# Side-chain preferences at an antibody interface with a DUF1330 protein

The target was a DUF1330 domain-containing protein from Pseudomonadota: MAAYVVITREKTLDPAKLDEYKQVAPATFERHPVMMLASHGRKEVVEGPPIDEILILEFASYDEAIAWYRSPEYQAVSETRLQGGEYRIIITEGLTAM

The starting antibody Fv, numbered sequentially along each chain, was: VH: EVQLVQSGAEVKKPGSSVKVSCKASGGNIRSYGLSWVRQAPGQGLEWMGAIFLGLDGANYAQKFQGRVTITADESTSTAYMELSSLRSEDTAVYYCARSKEFNLNFLYWGQGTLVTVSS VL: NFMLTQPHSVSESPGKTVTISCTRSSGSITPFYVQWYQQRPGSAPTTVIYEDDERPSGVPDRFSGSIDSSSNSASLTISGLKTEDEADYYCQSLDNSGTSAVFGGGTKLTVL

The two are predicted to dock like this:
């Protein structure tokens, strides 16, 4: 079953740190293949607090999404991301077409 | 069907700049990595850099840092590579190349764009 | 000095099997996928193997890729050689940081 990672940036703290993170983050997907489903497109917060950005990633499975997030390579670059912003990240299993 | 269609050949003078385009079809340009690779006459392939538009990120080979800029226009699904301060050694065929996914594992290649730098 | 080293040339007869090596000079070959590209004279490269051993749609199954961690190398194997297989072949992987692509020097395959 596919799994989804929903990433919102709740607050931007340091755009230069986000630029640094963006340069190194793609390498963390080398052994954790991912499809970008939503990224920097048109958005509107129709209810709830404002956010600055939303990304939606698709992994082949829940276990793979968890393995990516907990990987040493991702955790190392995530420190830079957290210097750049405040985030909410949710990993959820999708539905199967059965 | 994935297709990468590049702009036509260019002849440039030393010291000028060139901007090559790569129109991508088949998928969303934010969903995958897109790279520029060049090949001088009789030489091998050389990676110049990539754009990861899904994160608004770009990576450049150290050799080209400061001279190359890779951009994209999502509305036209077109990537661009601009190389400045051209020299005769920059005479090459420039390829765009694209992964299936958000990485540097190239699966699809453009037809190539010859850039000739001569006085 | 990170490099992917390939033999400069290899040759073999139609119907036979050839193996082209790609040896990583620093760091381990296993953390990063290896791709193989075919380039015929005057043409753009095409991908024959990606992610170590996967074939793109339309690439015949006589093309195969493998990794040998003990020799820190990747291999492209072409069986049942055909004259149209005559081309330059490049391996490609990532540098030790995982942020930059690096190509091997290329191997000219001659089919005699």
């Amino acid at each position: 079953m596919a799994a989804y990672v929903v990433i919102t940036r709740e607050k931007t703290l340091d755009p230069a740190k986000l630029d640094e993170y963006k340069q190194v983050a793609p390498a963390t997907f080398e052994r954790h293949p991912v499809m970008m489903l939503a990224s920097h497109g048109r958005k509107e917060v129709v209810e709830g607090p404002p956010i600055d950005e939303i990304l939606i990633l698709e992994f082949a499975s829940y276990d793979e999404a968890i393995a990516w997030y907990r990987s040493p390579e991702y955790q190392a670059v995530s420190e830079t991301r957290l210097q750049g912003g405040e985030y909410r990240i949710i990993i959820t299993e999708g539905l199967t077409a059965m | 069907e994935v297709q990468l269609v590049q702009s036509g050949a260019e002849v440039k003078k030393p010291g000028s700049s060139v901007k090559v385009s790569c129109k991508a079809s088949g998928g969303n340009i934010r969903s995958y990595g897109l790279s520029w690779v060049r090949q001088a006459p009789g030489q091998g392939l050389e990676w110049m850099g990539a754009i990861f538009l899904g994160l608004d990120g770009a990576n450049y080979a150290q050799k080209f840092q400061g001279r190359v800029t890779i951009t994209a226009d999502e509305s036209t699904s077109t990537a661009y590579m601009e190389l400045s301060s051209l020299r005769s050694e920059d005479t090459a065929v420039y390829y765009c190349a694209r992964s299936k996914e958000f990485n540097l594992n190239f699966l699809y290649w453009g037809q190539g764009t010859l850039v000739t730098v001569s006085s | 000095n990170f490099m992917l080293t390939q033999p400069h040339s290899v040759s073999e007869s139609p119907g036979k099997t050839v193996t082209i090596s790609c040896t990583r000079s620093s760091g381990s070959i296993t953390p990063f996928y290896v791709q193989w590209y075919q380039q015929r004279p005057g043409s753009a490269p095409t991908t024959v193997i990606y992610e170590d051993d996967e074939r793109p749609s339309g690439v015949p199954d006589r093309f195969s890729g493998s990794i040998d961690s003990s020799s820190n190398s990747a291999s492209l194997t072409i069986s049942g050689l055909k004259t149209e297989d005559e081309a330059d072949y490049y391996c490609q992987s990532l540098d030790n940081s995982g942020t930059s692509a690096v190509f091997g020097g290329g191997t000219k395959l001659t089919v005699l």

All structures and binding outcomes described here were computed rather than measured.

## CDR-H2 and neighbouring loops

The first variant carried heavy N59S in CDR-H2. The starting design could not be placed reliably on the target, so none of its residues had assignable contacts. Predicted recognition was about equal to that of the start, which remained the working design. The pose was still uncertain with serine.

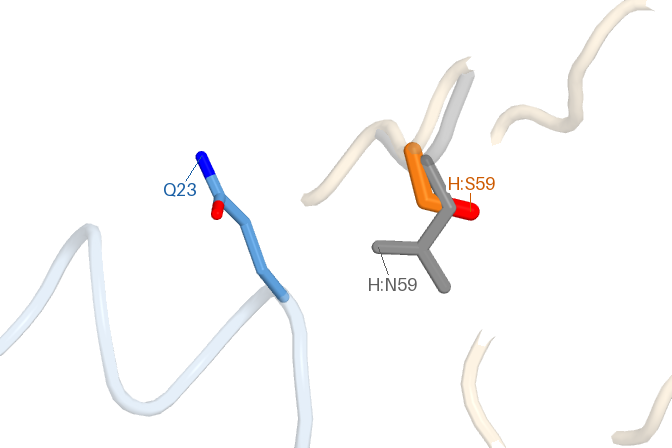
Heavy N59S near target Q23, with the old side chain in gray, the new one in orange and the target in blue. Here and below, any dashes link polar atoms that lie close in one sampled model; the text goes by what most predictions agree on, which may be fewer bonds.

Light F32Y added a hydroxyl to a CDR-L1 ring. Modelled binding was roughly preserved, and the edit was not kept. The tyrosine lay against target E30, a contact that brought no evident advantage.

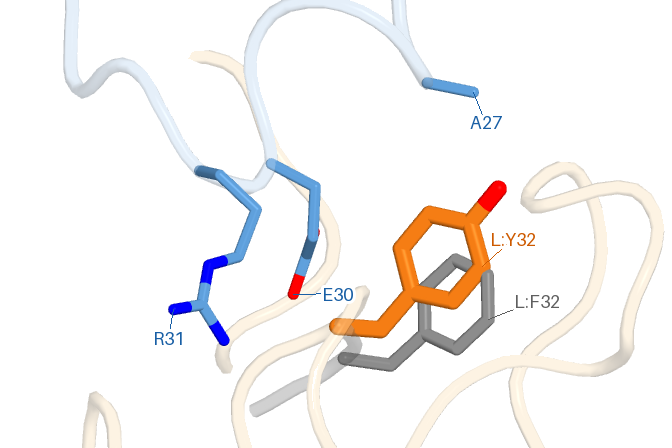
Light F32Y with target A27, E30 and R31.

Heavy G54V replaced a CDR-H2 glycine with a branched residue. The edit was a predicted downgrade and was discarded. Valine restricts the backbone and needs more room, but without a dependable pose neither explanation could be checked.

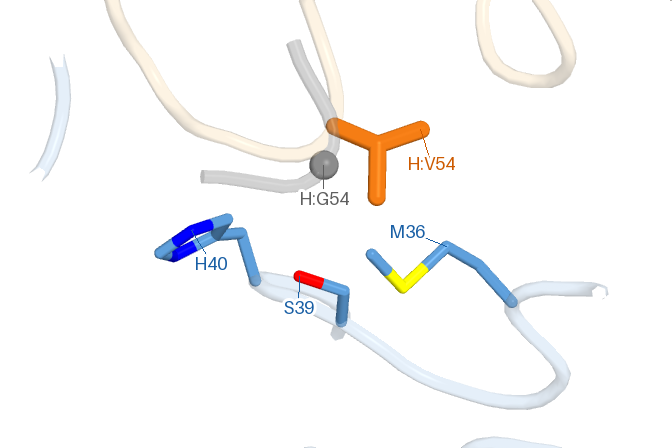
Heavy G54V with target M36, S39 and H40.

Heavy K100I exchanged a charged CDR-H3 side chain for a hydrophobic one. Computed recognition was poorer than in the working design, so lysine stayed. The complex remained unresolved and offered no structural reason.

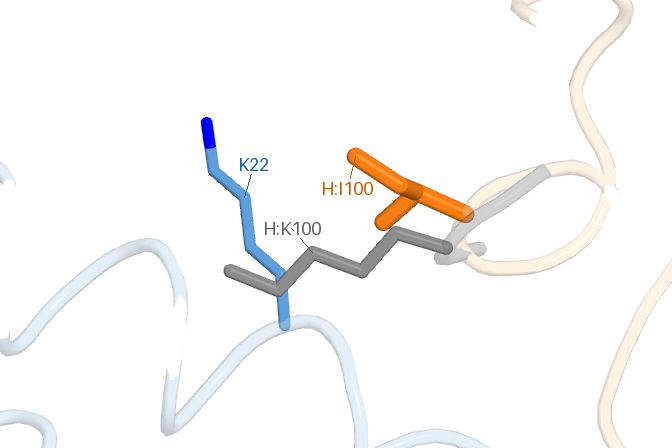
Heavy K100I with target K22, the old binder superimposed on the new pose.

Heavy N59Q lengthened the CDR-H2 amide by one methylene. Predicted binding was essentially preserved, and asparagine was retained. The glutamine only grazed target Q23, P26 and A27, perhaps too lightly to matter.

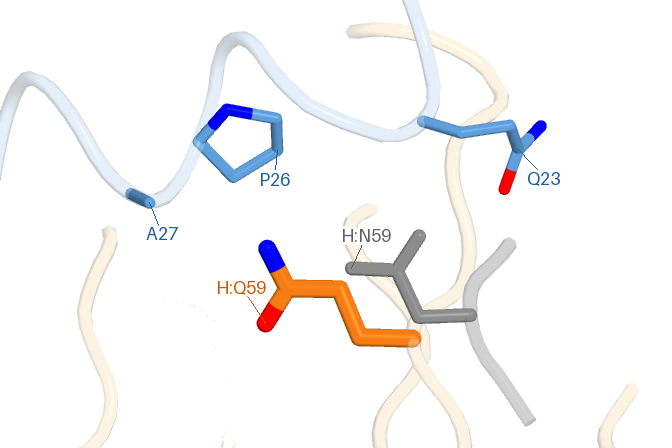
Heavy N59Q with target Q23, P26 and A27.

Heavy G57T put a small polar side chain in place of another CDR-H2 glycine. It was an upgrade to modelled binding and entered the working design. The threonine rested on target K22 and hydrogen-bonded to target Q23, both helical residues. These contacts, or a stiffer loop, may have helped the antibody settle into a defined pose.

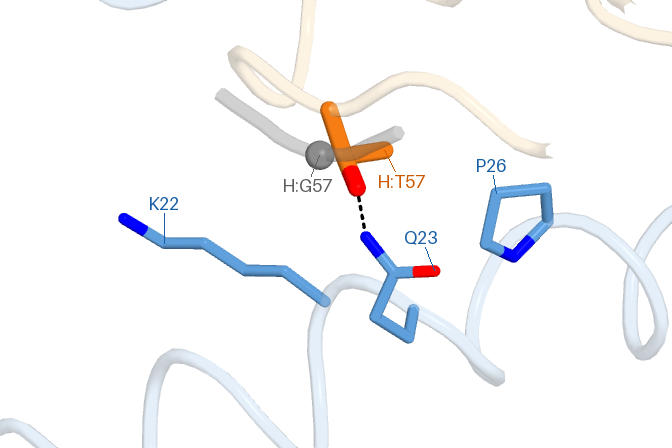
Heavy G57T with target K22, Q23 and P26.

## The light chain around target E30

Light L94H altered a CDR-L3 leucine that packed against target E30. Predicted recognition about matched that of the working design, which kept leucine. Histidine scarcely reached the glutamate, while heavy N105 gained a hydrogen bond to it, so the changes may have cancelled.

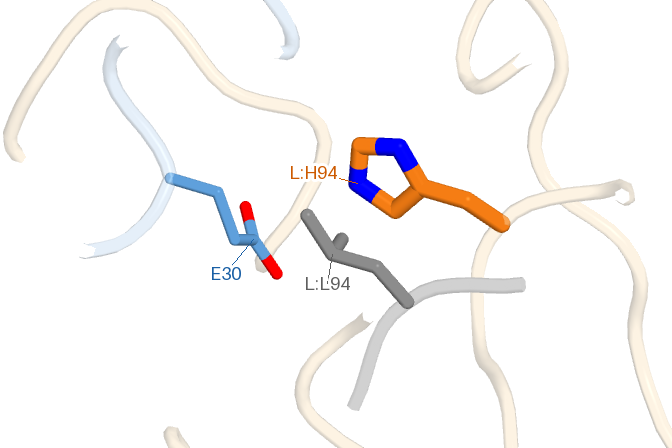
Light L94H with target E30.

Light Y33W enlarged a CDR-L1 residue that lay against target E30 and R31 and hydrogen-bonded through its backbone to the former. Computed binding was largely preserved, and the edit was set aside. Tryptophan extended the packing to target P33 but lacked the backbone bond. A new one, from heavy L104 to target E30, possibly compensated.

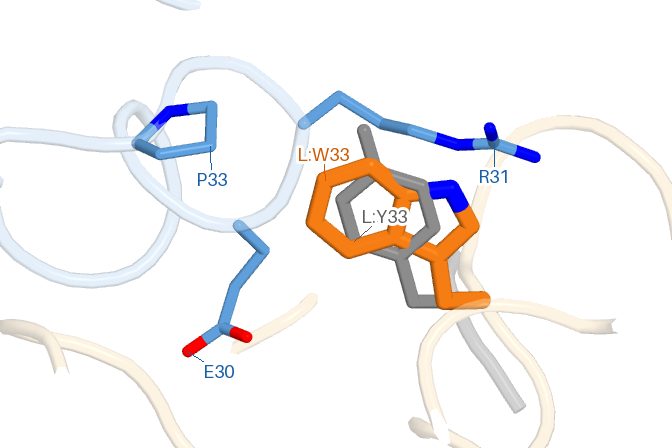
Light Y33W with target E30, R31 and P33.

Light G98S added a side chain where CDR-L3 brushed target A27. The edit was predicted to be neutral and was not adopted. Serine sat more closely against the alanine, but so small a contact apparently added little.

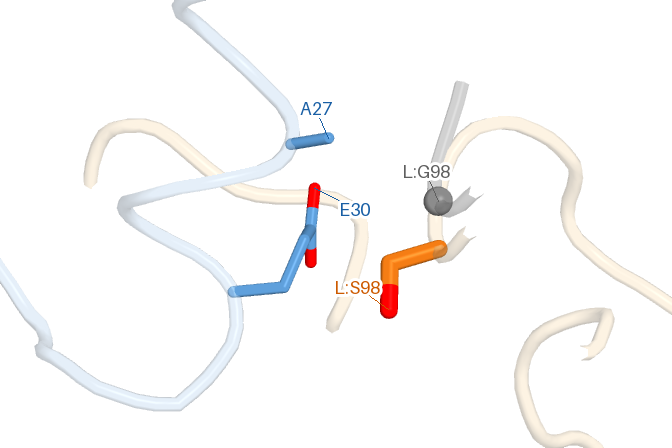
Light G98S with target A27 and E30.

## The CDR-H1 and CDR-H2 surface

Heavy S31N changed a CDR-H1 serine that hydrogen-bonded to the backbone of target M36. Predicted recognition improved over the working design, and the edit was carried forward. Asparagine kept the bond and also packed against the target strand at M35 and M36, probably through its longer reach.

Elsewhere, heavy L55 gained contact with target F29, and heavy D56 gained packing and a salt bridge with target K22. Heavy F102 lost a backbone-to-backbone hydrogen bond with target V34, and light L94 lost its packing on target E30. The benefit may therefore have come partly from a wider resettling of the interface.

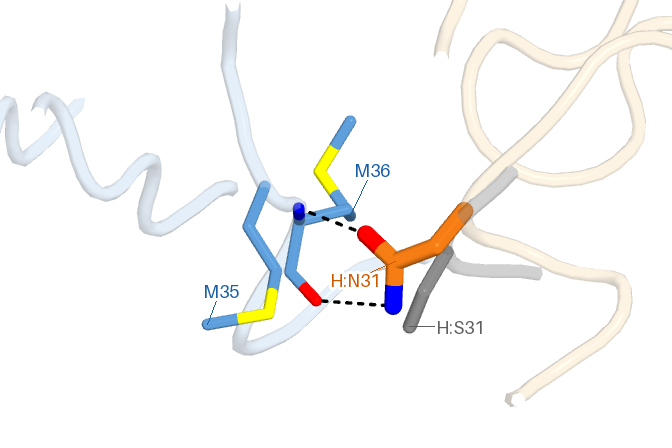
Heavy S31N with target M35 and M36.

Heavy D56E lengthened the CDR-H2 aspartate that now lay against target K22 and H40 and formed the salt bridge. Modelled binding diminished, so aspartate stayed. Glutamate kept those contacts and added a hydrogen bond to target H40, leaving the loss unexplained by contacts alone. The more flexible side chain may have been costlier to hold in place.

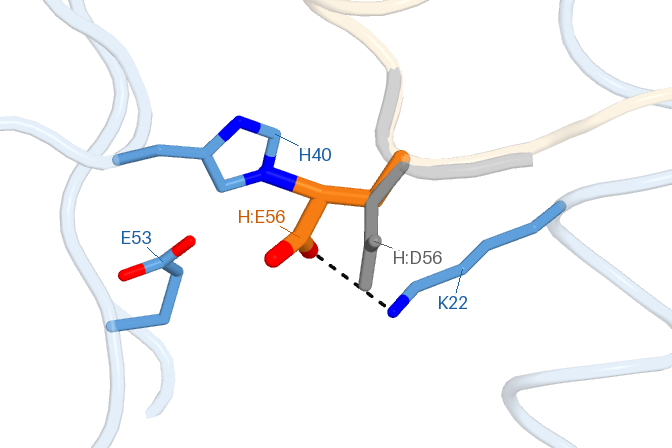
Heavy D56E with target K22, H40 and E53.

Heavy T57Y substituted a large aromatic residue for the threonine touching target K22 and Q23. This was a severe predicted downgrade and was rejected. The antibody no longer had a reliable pose, suggesting that a site suited to threonine could not accommodate the ring.

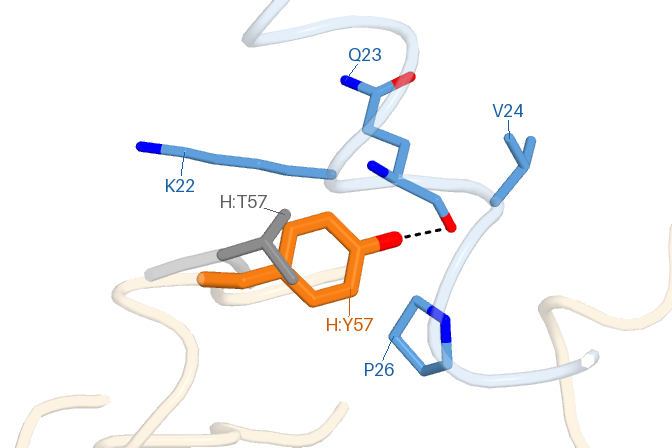
Heavy T57Y with target K22, Q23, V24 and P26.

Heavy F52Y added a hydroxyl to the CDR-H2 ring resting on target P26. Computed recognition was about equal, and the working design was unchanged. Tyrosine met the same proline, consistent with the shared ring supplying the contact.

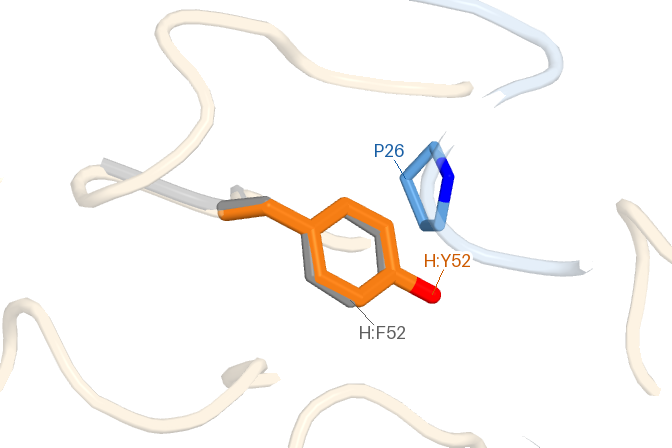
Heavy F52Y with target P26.

Heavy D56Q replaced the aspartate beside target K22 and H40 with a longer, neutral amide. Predicted binding diminished, and the edit was dropped. Glutamine packed against and hydrogen-bonded to target H40 but lost its hold on target K22, while heavy L55 lost its packing on target F29. Because glutamate had also fared worse, length probably mattered here, and the missing charge may have contributed.

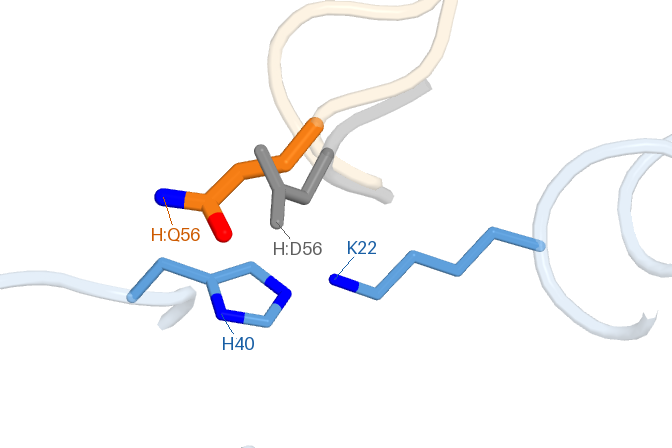
Heavy D56Q with target K22 and H40.

## The CDR-H3 and CDR-L1 surface

Heavy N103S shortened a CDR-H3 residue in marginal contact with target E30. The edit was a computed upgrade and joined the working design. Serine made no persistent target contact, so direct interactions did not explain the gain. A smaller residue may have let the loop sit more comfortably.

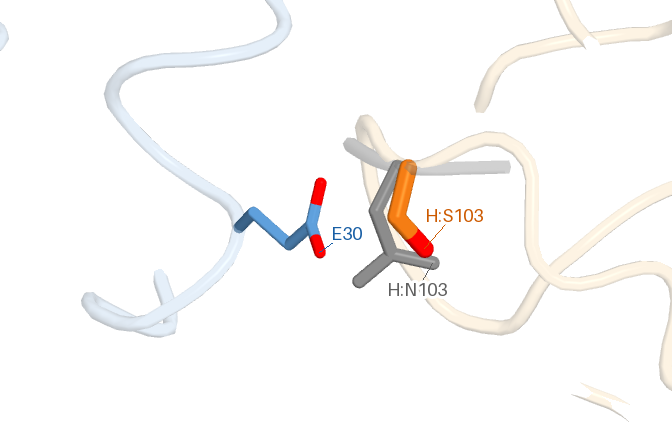
Heavy N103S with target E30.

Light P31S replaced a CDR-L1 proline whose backbone hydrogen-bonded to target R31. Predicted recognition improved, and this variant became the working design. Serine lacked that bond and only skimmed target E30 and R31. Its contacts gave no explanation, although removing the proline may have freed its neighbours to fit better.

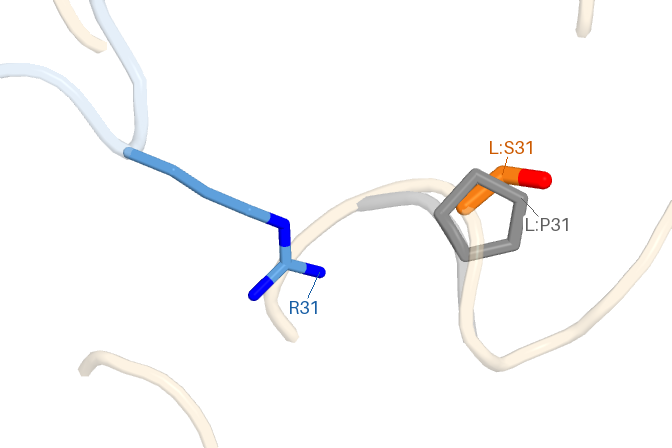
Light P31S with target R31.

Heavy F102R introduced a charge where a CDR-H3 phenylalanine nestled against target F29, V34 and M36. Modelled binding diminished sharply, and phenylalanine was retained. Arginine still reached target V34 and M36 but not F29, and light Y33 lost a hydrogen bond to target R31. This hydrophobic patch probably suited an aromatic ring far better than a guanidinium group, which is costly to remove from water.

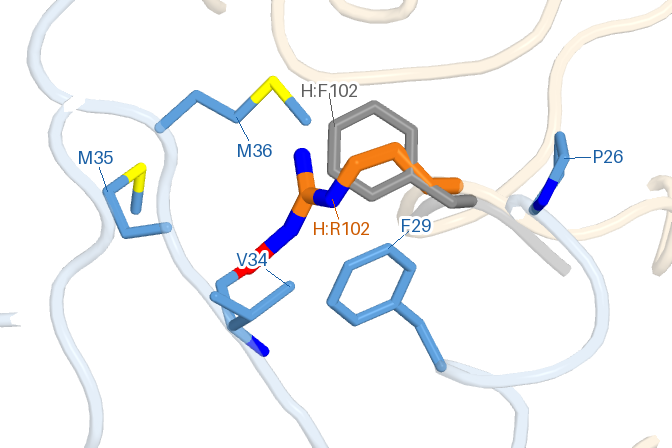
Heavy F102R with target P26, F29, V34, M35 and M36.

Light S31W put a bulky indole in place of the serine that skimmed target E30 and R31. It amounted to a large predicted downgrade and was not kept. Tryptophan touched the same residues just as lightly, and the hydrogen bond from light Y33 to target R31 was again lost. Its bulk may have disturbed the loop without supplying useful packing.

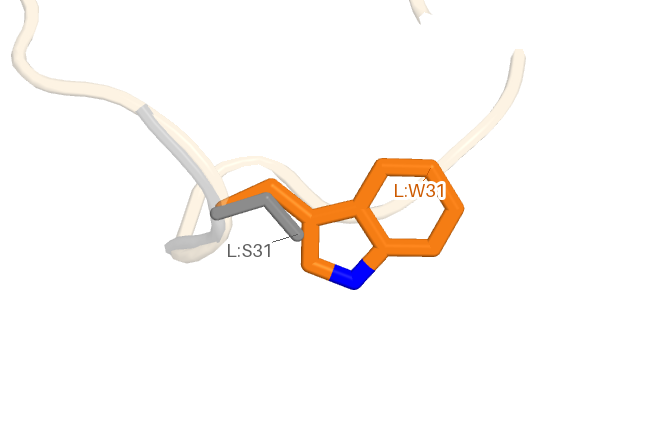
Light S31W, with no target residue near enough to be drawn.

## The interface as a whole

The best design combined heavy S31N/G57T/N103S with light P31S. It had a confidently modelled interface and was predicted to bind far better than the start.

Its sequence was: VH: EVQLVQSGAEVKKPGSSVKVSCKASGGNIRNYGLSWVRQAPGQGLEWMGAIFLGLDTANYAQKFQGRVTITADESTSTAYMELSSLRSEDTAVYYCARSKEFSLNFLYWGQGTLVTVSS VL: NFMLTQPHSVSESPGKTVTISCTRSSGSITSFYVQWYQQRPGSAPTTVIYEDDERPSGVPDRFSGSIDSSSNSASLTISGLKTEDEADYYCQSLDNSGTSAVFGGGTKLTVL

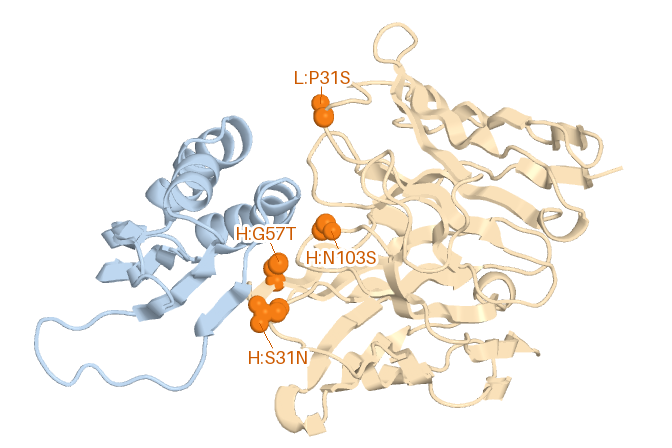
The final complex, with the target in pale blue, the binder in pale orange and side chains differing from the start as orange spheres.

The predictions favored hydrophobic packing on target P26, F29, V34 and M36, supplied by heavy F52, L55 and F102. Either phenylalanine or tyrosine served at heavy 52, whereas phenylalanine was strongly preferred to arginine at heavy 102.

Around that patch they favored compact polar residues: asparagine at heavy 31 against target M35 and M36, aspartate at heavy 56 paired with target K22, and threonine at heavy 57 beside the same lysine. Heavy R30 and the backbone of heavy G54 hydrogen-bonded to target S39, and heavy N59 to the backbone of target Q23. The aromatic light F32 and Y33 together covered target E30 and R31, and each tolerated the alternative ring tried.

Serine was favored at heavy 103 and light 31, despite making little or no contact. The predictions argued against large rings at heavy 57 and light 31, longer side chains at heavy 56, valine at heavy 54, isoleucine at heavy 100, and a positive charge facing the hydrophobic patch at heavy 102.